# A nanobody against a Leifsonia DUF2188 domain-containing protein

Target sequence: MARLIYGKLVELTDQAVRYRFAENQDEQWDGTLVIPRADPEAWYVDGAEERSSSAAAIVAKARRAFDRTGEWPEGVAFQS

Starting nanobody, numbered sequentially along the chain: EVQLVESGGGLVQAGGSLRLSCVASGIPLSDRLMAWYRQPPGNERDWVATIYGDFTDYADSVKGRFTVSRDNAKNTLYLQMNSLEPEDTATYYCWDLLNDIWGQGTLVTVSS

Here is the predicted structure of the unmutated complex.
């Protein structure tokens, strides 16, 4: 079964980037991830103590897009 | 201080295989987004693969031929490269994606 992970940009400030993420596209979001702009390695899932691989997939894709273009993408999708 | 050191590059015939290693010091790799990039001669760096925990992702050009993995006990990232083609010739870098830390690279040359 192919894995599909979707992320949607919900907040972009000088301090942080936030994406809602889910393993489907039906808007049943699994959570919100937060990337602190001054220290992206400190990214986390809001309200959770542990990072999930679904959130990490979105972080990786979003950061790669930002490195290429200088812009955080509005939407991010991963499909294996 | 954090360092990433790649090794395992060399000259290989088309169709051959190589395994690259990236040994990290100063940081544990176990909870980090890590990537492999490559820079073909005269070209810009291209993304190859990303790994975090059980998540892996690959550029289309290497899917099915390359496998990224990690040995947390050895704090080492691996790239297994099979069915190599001349187009895979490049300097290969490991990268701590979110901290923007690069290794010095290891050269892979694939002859036809």
């Amino acid at each position: 079964m192919a894995r599909l992970i979707y992320g949607k940009l919900v907040e972009l400030t000088d301090q942080a980037v936030r994406y809602r993420f889910a393993e489907n596209q039906d808007e049943q979001w699994d959570g919100t991830l937060v990337i602190p702009r001054a220290d992206p390695e400190a990214w986390y899932v809001d309200g959770a103590e542990e990072r999930s691989s679904s959130a990490a997939a979105i972080v990786a894709k979003a950061r790669r897009a930002f490195d290429r273009t200088g812009e955080w993408p509005e939407g991010v999708a991963f499909q294996s | 201080e954090v360092q990433l050191v790649e090794s395992g590059g060399g000259l290989v015939q088309a169709g051959g295989s190589l395994r690259l290693s990236c040994v990290a010091s100063g940081i544990p790799l176990s909870d980090r987004l890590m990537a492999w990039y490559r820079q073909p001669p005269g070209n810009e760096r291209d993304w190859v693969a990303t790994i975090y925990g059980d998540f892996t992702d690959y550029a289309d050009s290497v899917k099915g031929r390359f496998t990224v993995s990690r040995d947390n006990a050895k704090n080492t990232l691996y790239l297994q490269m099979n069915s190599l083609e001349p187009e895979d010739t490049a300097t290969y870098y490991c990268w701590d994606l979110l901290n923007d830390i690069w290794g010095q690279g290891t050269l892979v040359t694939v002859s036809s």

All structures and binding outcomes here are computed predictions, with nothing measured in an assay.

## CDR2 and its surroundings

The first variant is F55R, in CDR2, where the binder's phenylalanine rests against target A57 and F78. Against the target, F55R makes for a far worse predicted binder than the starting design, which remains the incumbent. No reliable pose emerges, probably because a charged side chain suits this nonpolar patch poorly.

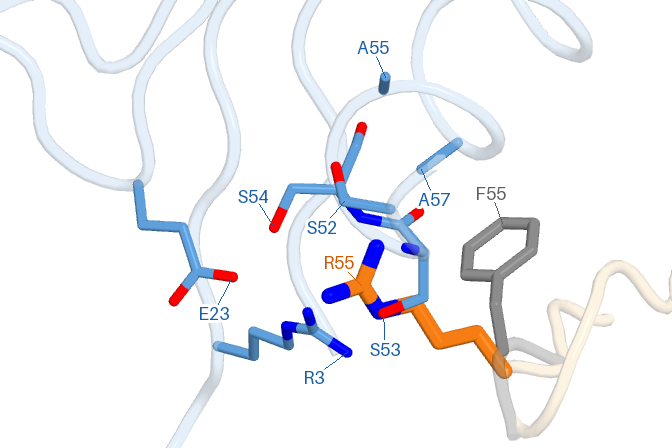
F55R overlaid on the earlier pose near target R3, S53 and A57, with the old side chain gray, the new orange and target residues blue. Here and below, any dashes link polar atoms that lie close in one sampled model; only those that persist from model to model count as bonds in the text.

D31T+F55K replaces the same ring along with CDR1's D31, which forms a salt bridge and a backbone hydrogen bond with target R51. This variant is predicted to be a far weaker binder than the incumbent. It cannot be placed with confidence, and although lysine may repeat arginine's problem, either change could be responsible.

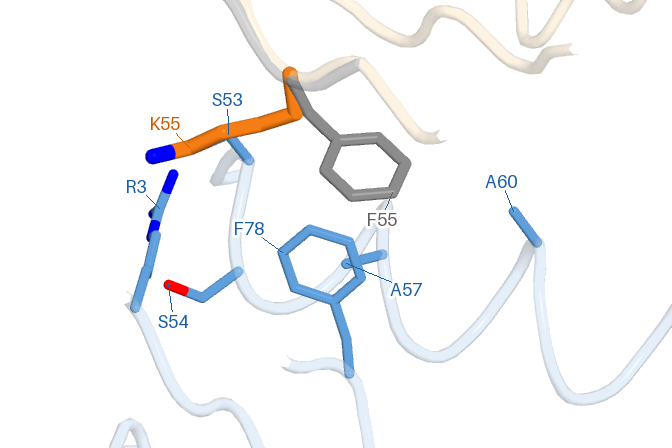
F55K overlaid on the earlier pose near target A57 and F78.

D57R reverses the charge of a CDR2 residue lying against target F78. The variant's predicted affinity falls sharply. Its binding position is uncertain; repulsion from nearby target R3, K61 and R64 is a plausible cause.

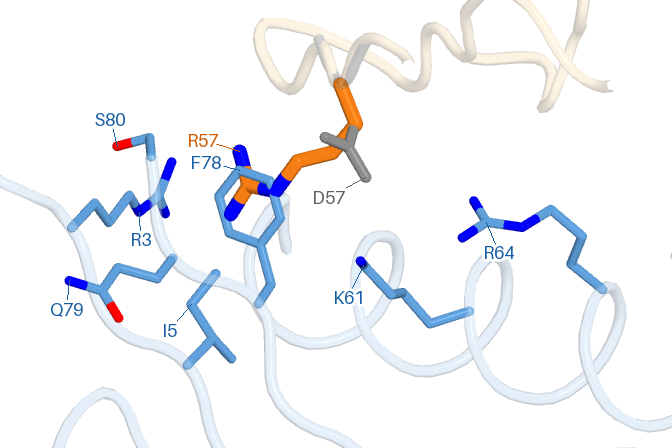
D57R overlaid on the earlier pose near target R3, K61, R64 and F78.

Y52K changes the CDR2 tyrosine that touches target W43, R51 and A56. This form is expected to grip the target far less tightly. No convincing complex forms in the prediction, perhaps because lysine lacks the ring's broad face and brings positive charge toward R51.

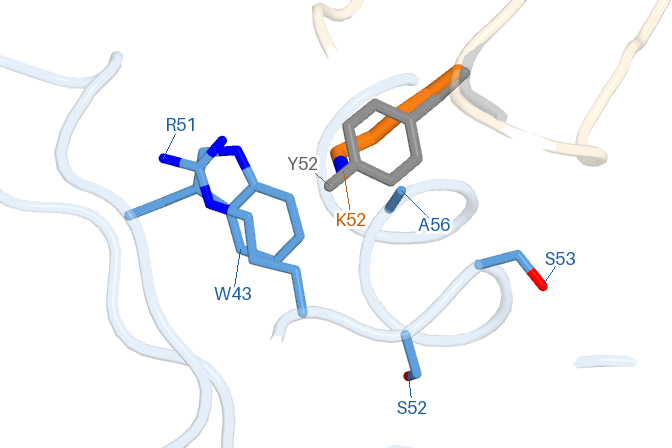
Y52K overlaid on the earlier pose near target W43, R51 and A56.

## The surface around target W43

L98F enlarges the CDR3 leucine nestled among target P40, E41, W43, V59 and R63. The computed verdict is strongly detrimental. The variant finds no dependable pose, suggesting that hydrophobicity is insufficient here and that a rigid ring fits the space badly.

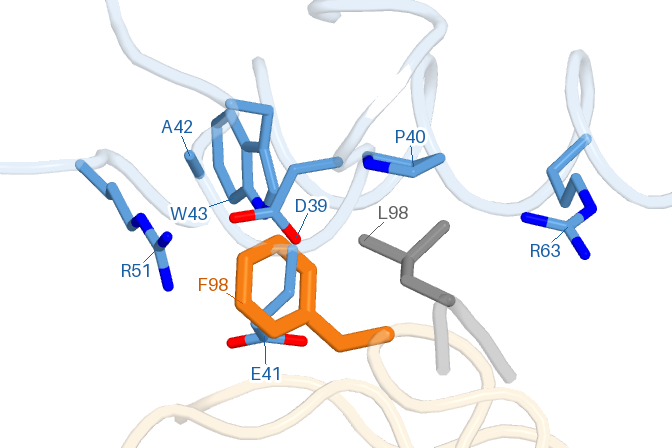
L98F overlaid on the earlier pose near target P40, E41, W43 and R63.

L98P puts proline into that same pocket. Against the target, it makes for a much worse modelled binder. Placement is again unreliable. Proline has less reach than leucine and constrains the backbone, so it may both underfill the pocket and distort the loop.

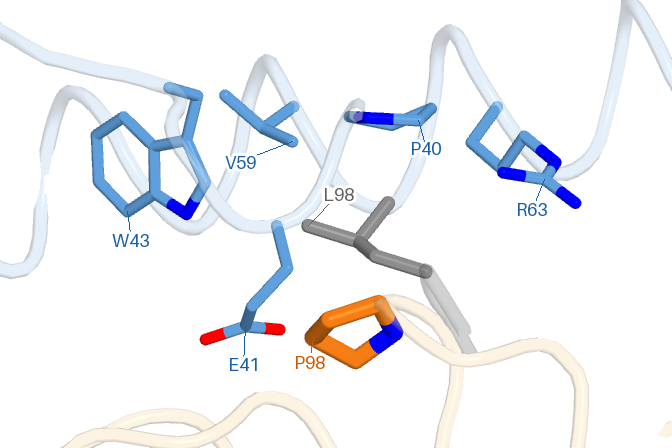
L98P overlaid on the earlier pose near target P40, W43, V59 and R63.

Y52D offers an acid in place of the tyrosine beside target W43, R51 and A56. The variant is computed to be a much weaker binder than the incumbent. It has no trustworthy pose, despite a charge complementary to R51. With both charges faring badly, the lost ring is the likelier explanation.

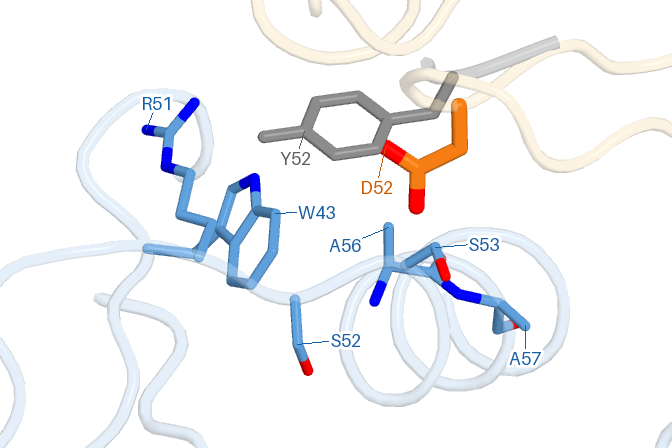
Y52D overlaid on the earlier pose near target W43, R51 and A56.

## The polar contacts

D31N+N99R neutralizes the aspartate paired with target R51 and replaces a CDR3 asparagine that only grazes target E41. Predicted affinity increases, and this variant becomes the incumbent. N31 keeps the backbone hydrogen bond to R51 without the salt bridge. R99 forms a salt bridge with target D39 and lies against E41, while binder L98 gains a backbone hydrogen bond to target R63. Arginine plausibly suits this acidic loop, though the paired changes leave the credit unresolved.

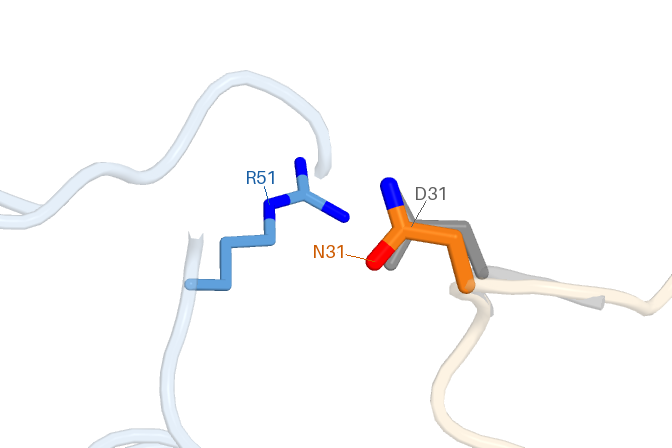
D31N beside target R51.

N31E+T50Q alters that R51 partner and a CDR2 threonine that just brushes target A60 and R64. This form is predicted to hold the target far less tightly. Q50 gains a hydrogen bond to R64, but E31 loses the bond to R51, barely reaching it or E41, and binder L98 loses contact with target W43. Either longer side chain might unsettle the fit.

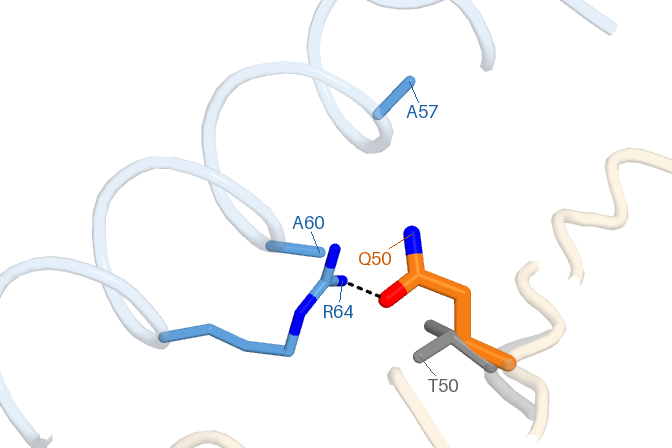
T50Q near target A57, A60 and R64.

R99N restores asparagine where the incumbent's arginine engages target D39 and E41, leaving N31 in place. The predicted effect is detrimental. The binder adopts a different pose, with N99 hydrogen-bonding to target R64. This isolates a contribution from R99, which probably helps orient the binder against the acidic loop.

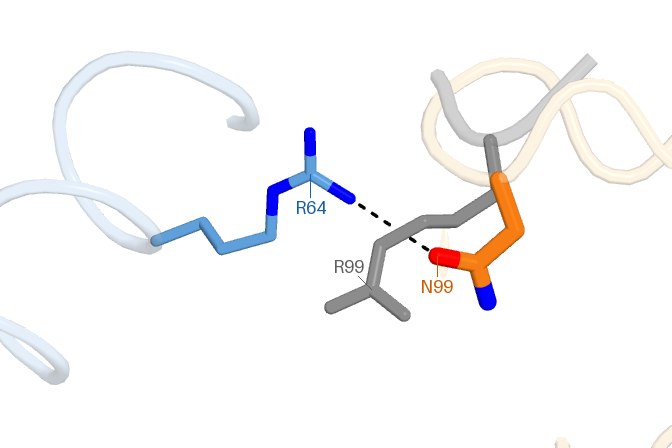
R99N near target R64, with the old binder overlaid on the new pose.

D100K reverses the charge of a CDR3 aspartate in slight contact with target R63. Against the target, it makes for a better predicted binder and is carried forward. K100 forms a salt bridge with target D67. That pairing apparently outweighs both its proximity to positive R63 and the loss of L98's backbone hydrogen bond.

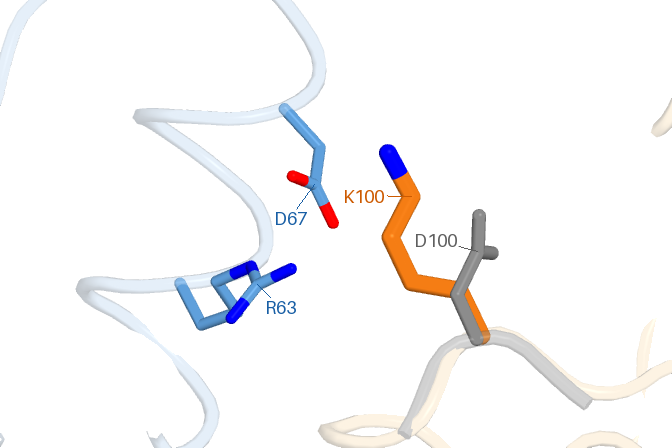
D100K beside target R63 and D67.

## Along the target helix and its flanks

F55L substitutes another nonpolar residue for the ring against target A57 and F78. This variant is expected to be a far weaker binder than the incumbent. L55 still reaches F78 but trades A57 for target R3 and S53. Meanwhile, binder N31 loses its bond to target R51, and Y52 loses contact with W43 and R51. Phenylalanine's shape therefore seems to help seat neighboring residues too.

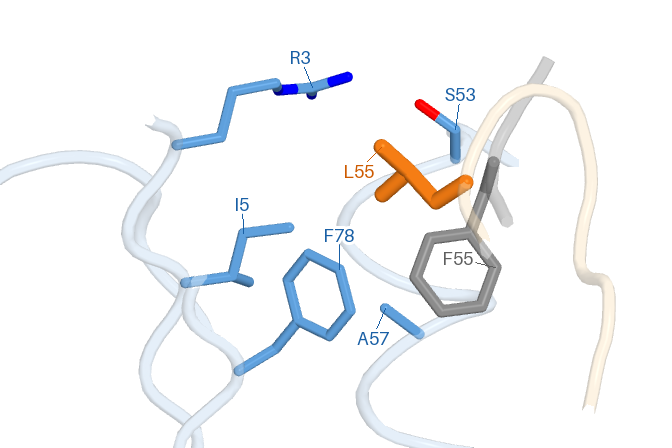
F55L near target R3, S53, A57 and F78.

D96I removes a CDR3 negative charge sitting close to the similarly charged target E41. Computed affinity rises, giving a new incumbent. I96 itself hardly touches E41, but binder R99 gains a salt bridge with it, and L98 recovers its backbone hydrogen bond to target R63. K100 now rests against target D67 without a salt bridge. The benefit probably comes from relieving repulsion and letting the loop settle.

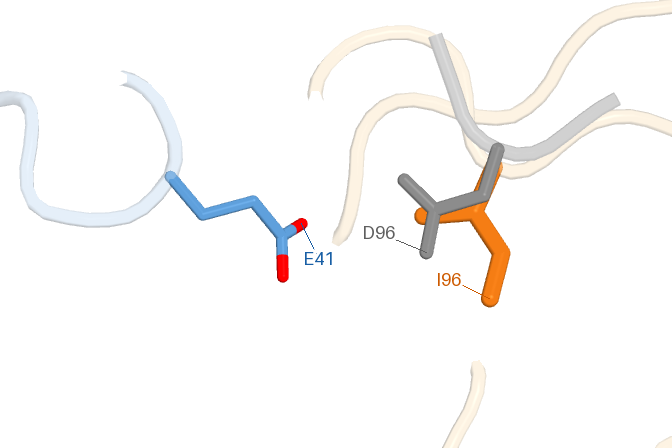
D96I beside target E41.

L33N makes a polar residue of the CDR1 leucine lying against target V59 and A60. This form grips the target far less tightly in the prediction. No credible pose is found. Those target side chains offer an amide no hydrogen-bond partners, so burying it is probably costly.

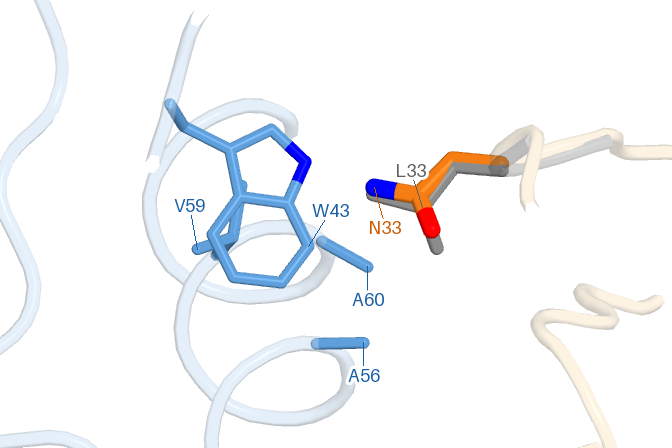
L33N overlaid on the earlier pose near target W43, V59 and A60.

## The edges and center of the site

D54N neutralizes a CDR2 aspartate that has no consistent contact with the target. The computed verdict is inconsequential, and the incumbent keeps D54. N54 makes no lasting contact either, which suggests that this charge contributes little to binding.

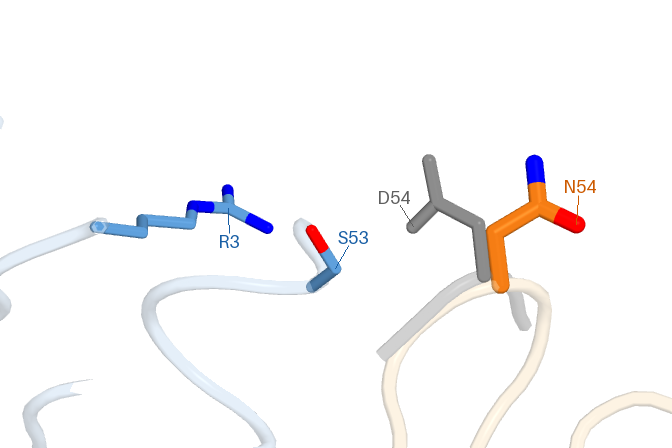
D54N near target R3 and S53.

K100Y replaces the lysine resting against target D67. Against the target, it makes for a worse predicted binder. Y100 finds no stable partner, and L98's backbone hydrogen bond to target R63 disappears. A flexible, positive side chain seems better matched to D67 than a ring, even without a persistent salt bridge.

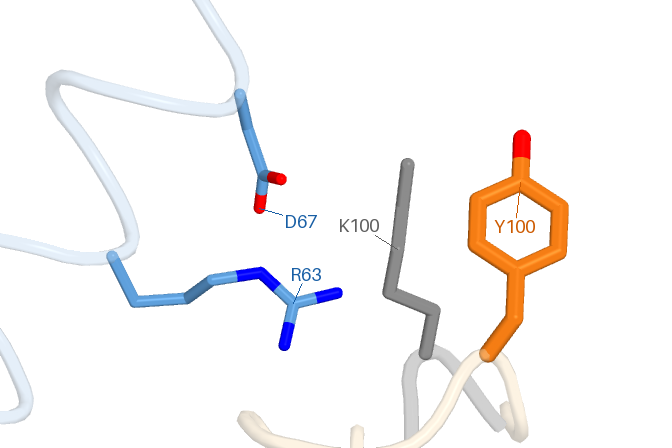
K100Y near target R63 and D67.

Y52N+D57L changes both the tyrosine touching target W43, R51 and A56 and the aspartate against target F78. The variant is modelled as a far weaker binder than the incumbent. Its pose is unresolved. The result agrees with earlier losses of the Y52 ring, but says little about D57L alone.

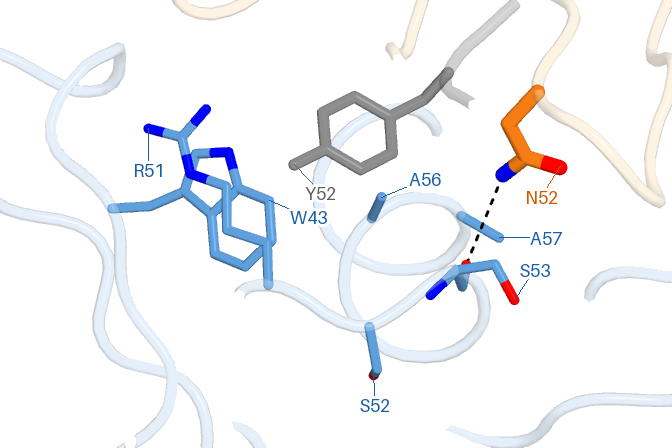
Y52N near target W43, R51 and A56.

F55D+L98V replaces the ring against target A57 and F78 and shortens the leucine in the pocket lined by target P40, E41, W43, V59 and R63. Predicted affinity drops steeply. No reliable pose remains. Charge on a nonpolar patch and an underfilled pocket are both plausible causes, and this variant cannot separate them.

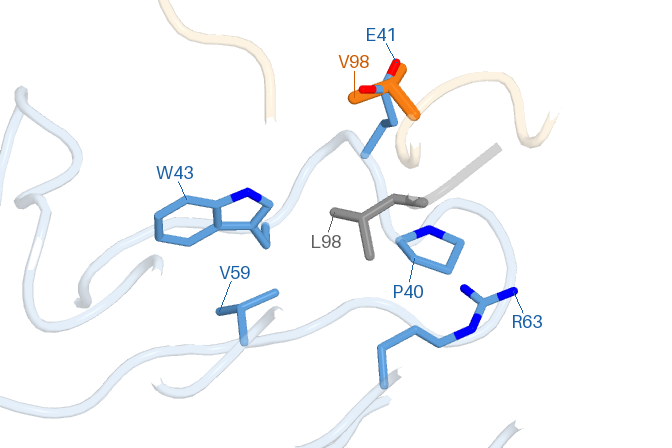
L98V overlaid on the earlier pose near target P40, W43, V59 and R63.

## The whole interface

The best design carries D31N+D96I+N99R+D100K. It is predicted to bind far better than the starting nanobody, with a confidently modelled interface.

Final sequence: EVQLVESGGGLVQAGGSLRLSCVASGIPLSNRLMAWYRQPPGNERDWVATIYGDFTDYADSVKGRFTVSRDNAKNTLYLQMNSLEPEDTATYYCWILLRKIWGQGTLVTVSS

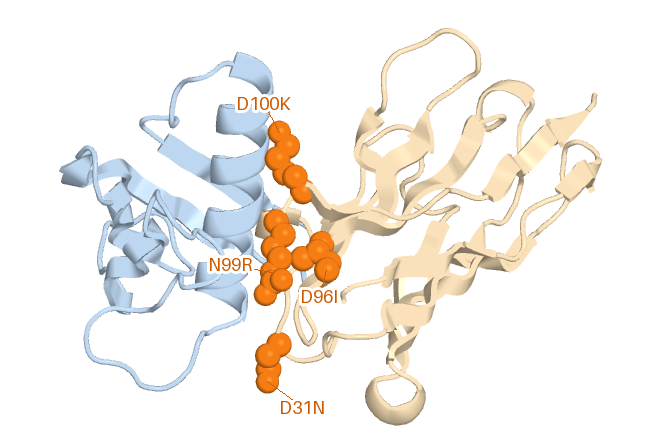
The final complex, with the target pale blue, the binder pale orange and side chains that differ from the start as orange spheres.

The predictions favor keeping a closely fitted nonpolar core: binder L33 against target V59 and A60, Y52 against W43, R51 and A56, F55 against A57 and F78, and L98 in the pocket between P40, W43, V59 and R63. Every variant altering one of these fares far worse, even with a nonpolar replacement at 55 or 98. Binder W47 against target R64, L97 against A60 and R32 paired with E41 also sit in the interface but go untested.

Around that core, the predictions favor matching local charge: arginine at binder position 99 for the target's D39 and E41 loop, lysine at 100 for D67, and uncharged isoleucine at 96 beside E41. Asparagine at 31 preserves the backbone bond to target R51, and 54 accepts aspartate or asparagine. They disfavor arginine at 57 near the target's basic residues, polar or charged replacements in the core, and new contacts that come at the expense of the packing around target W43.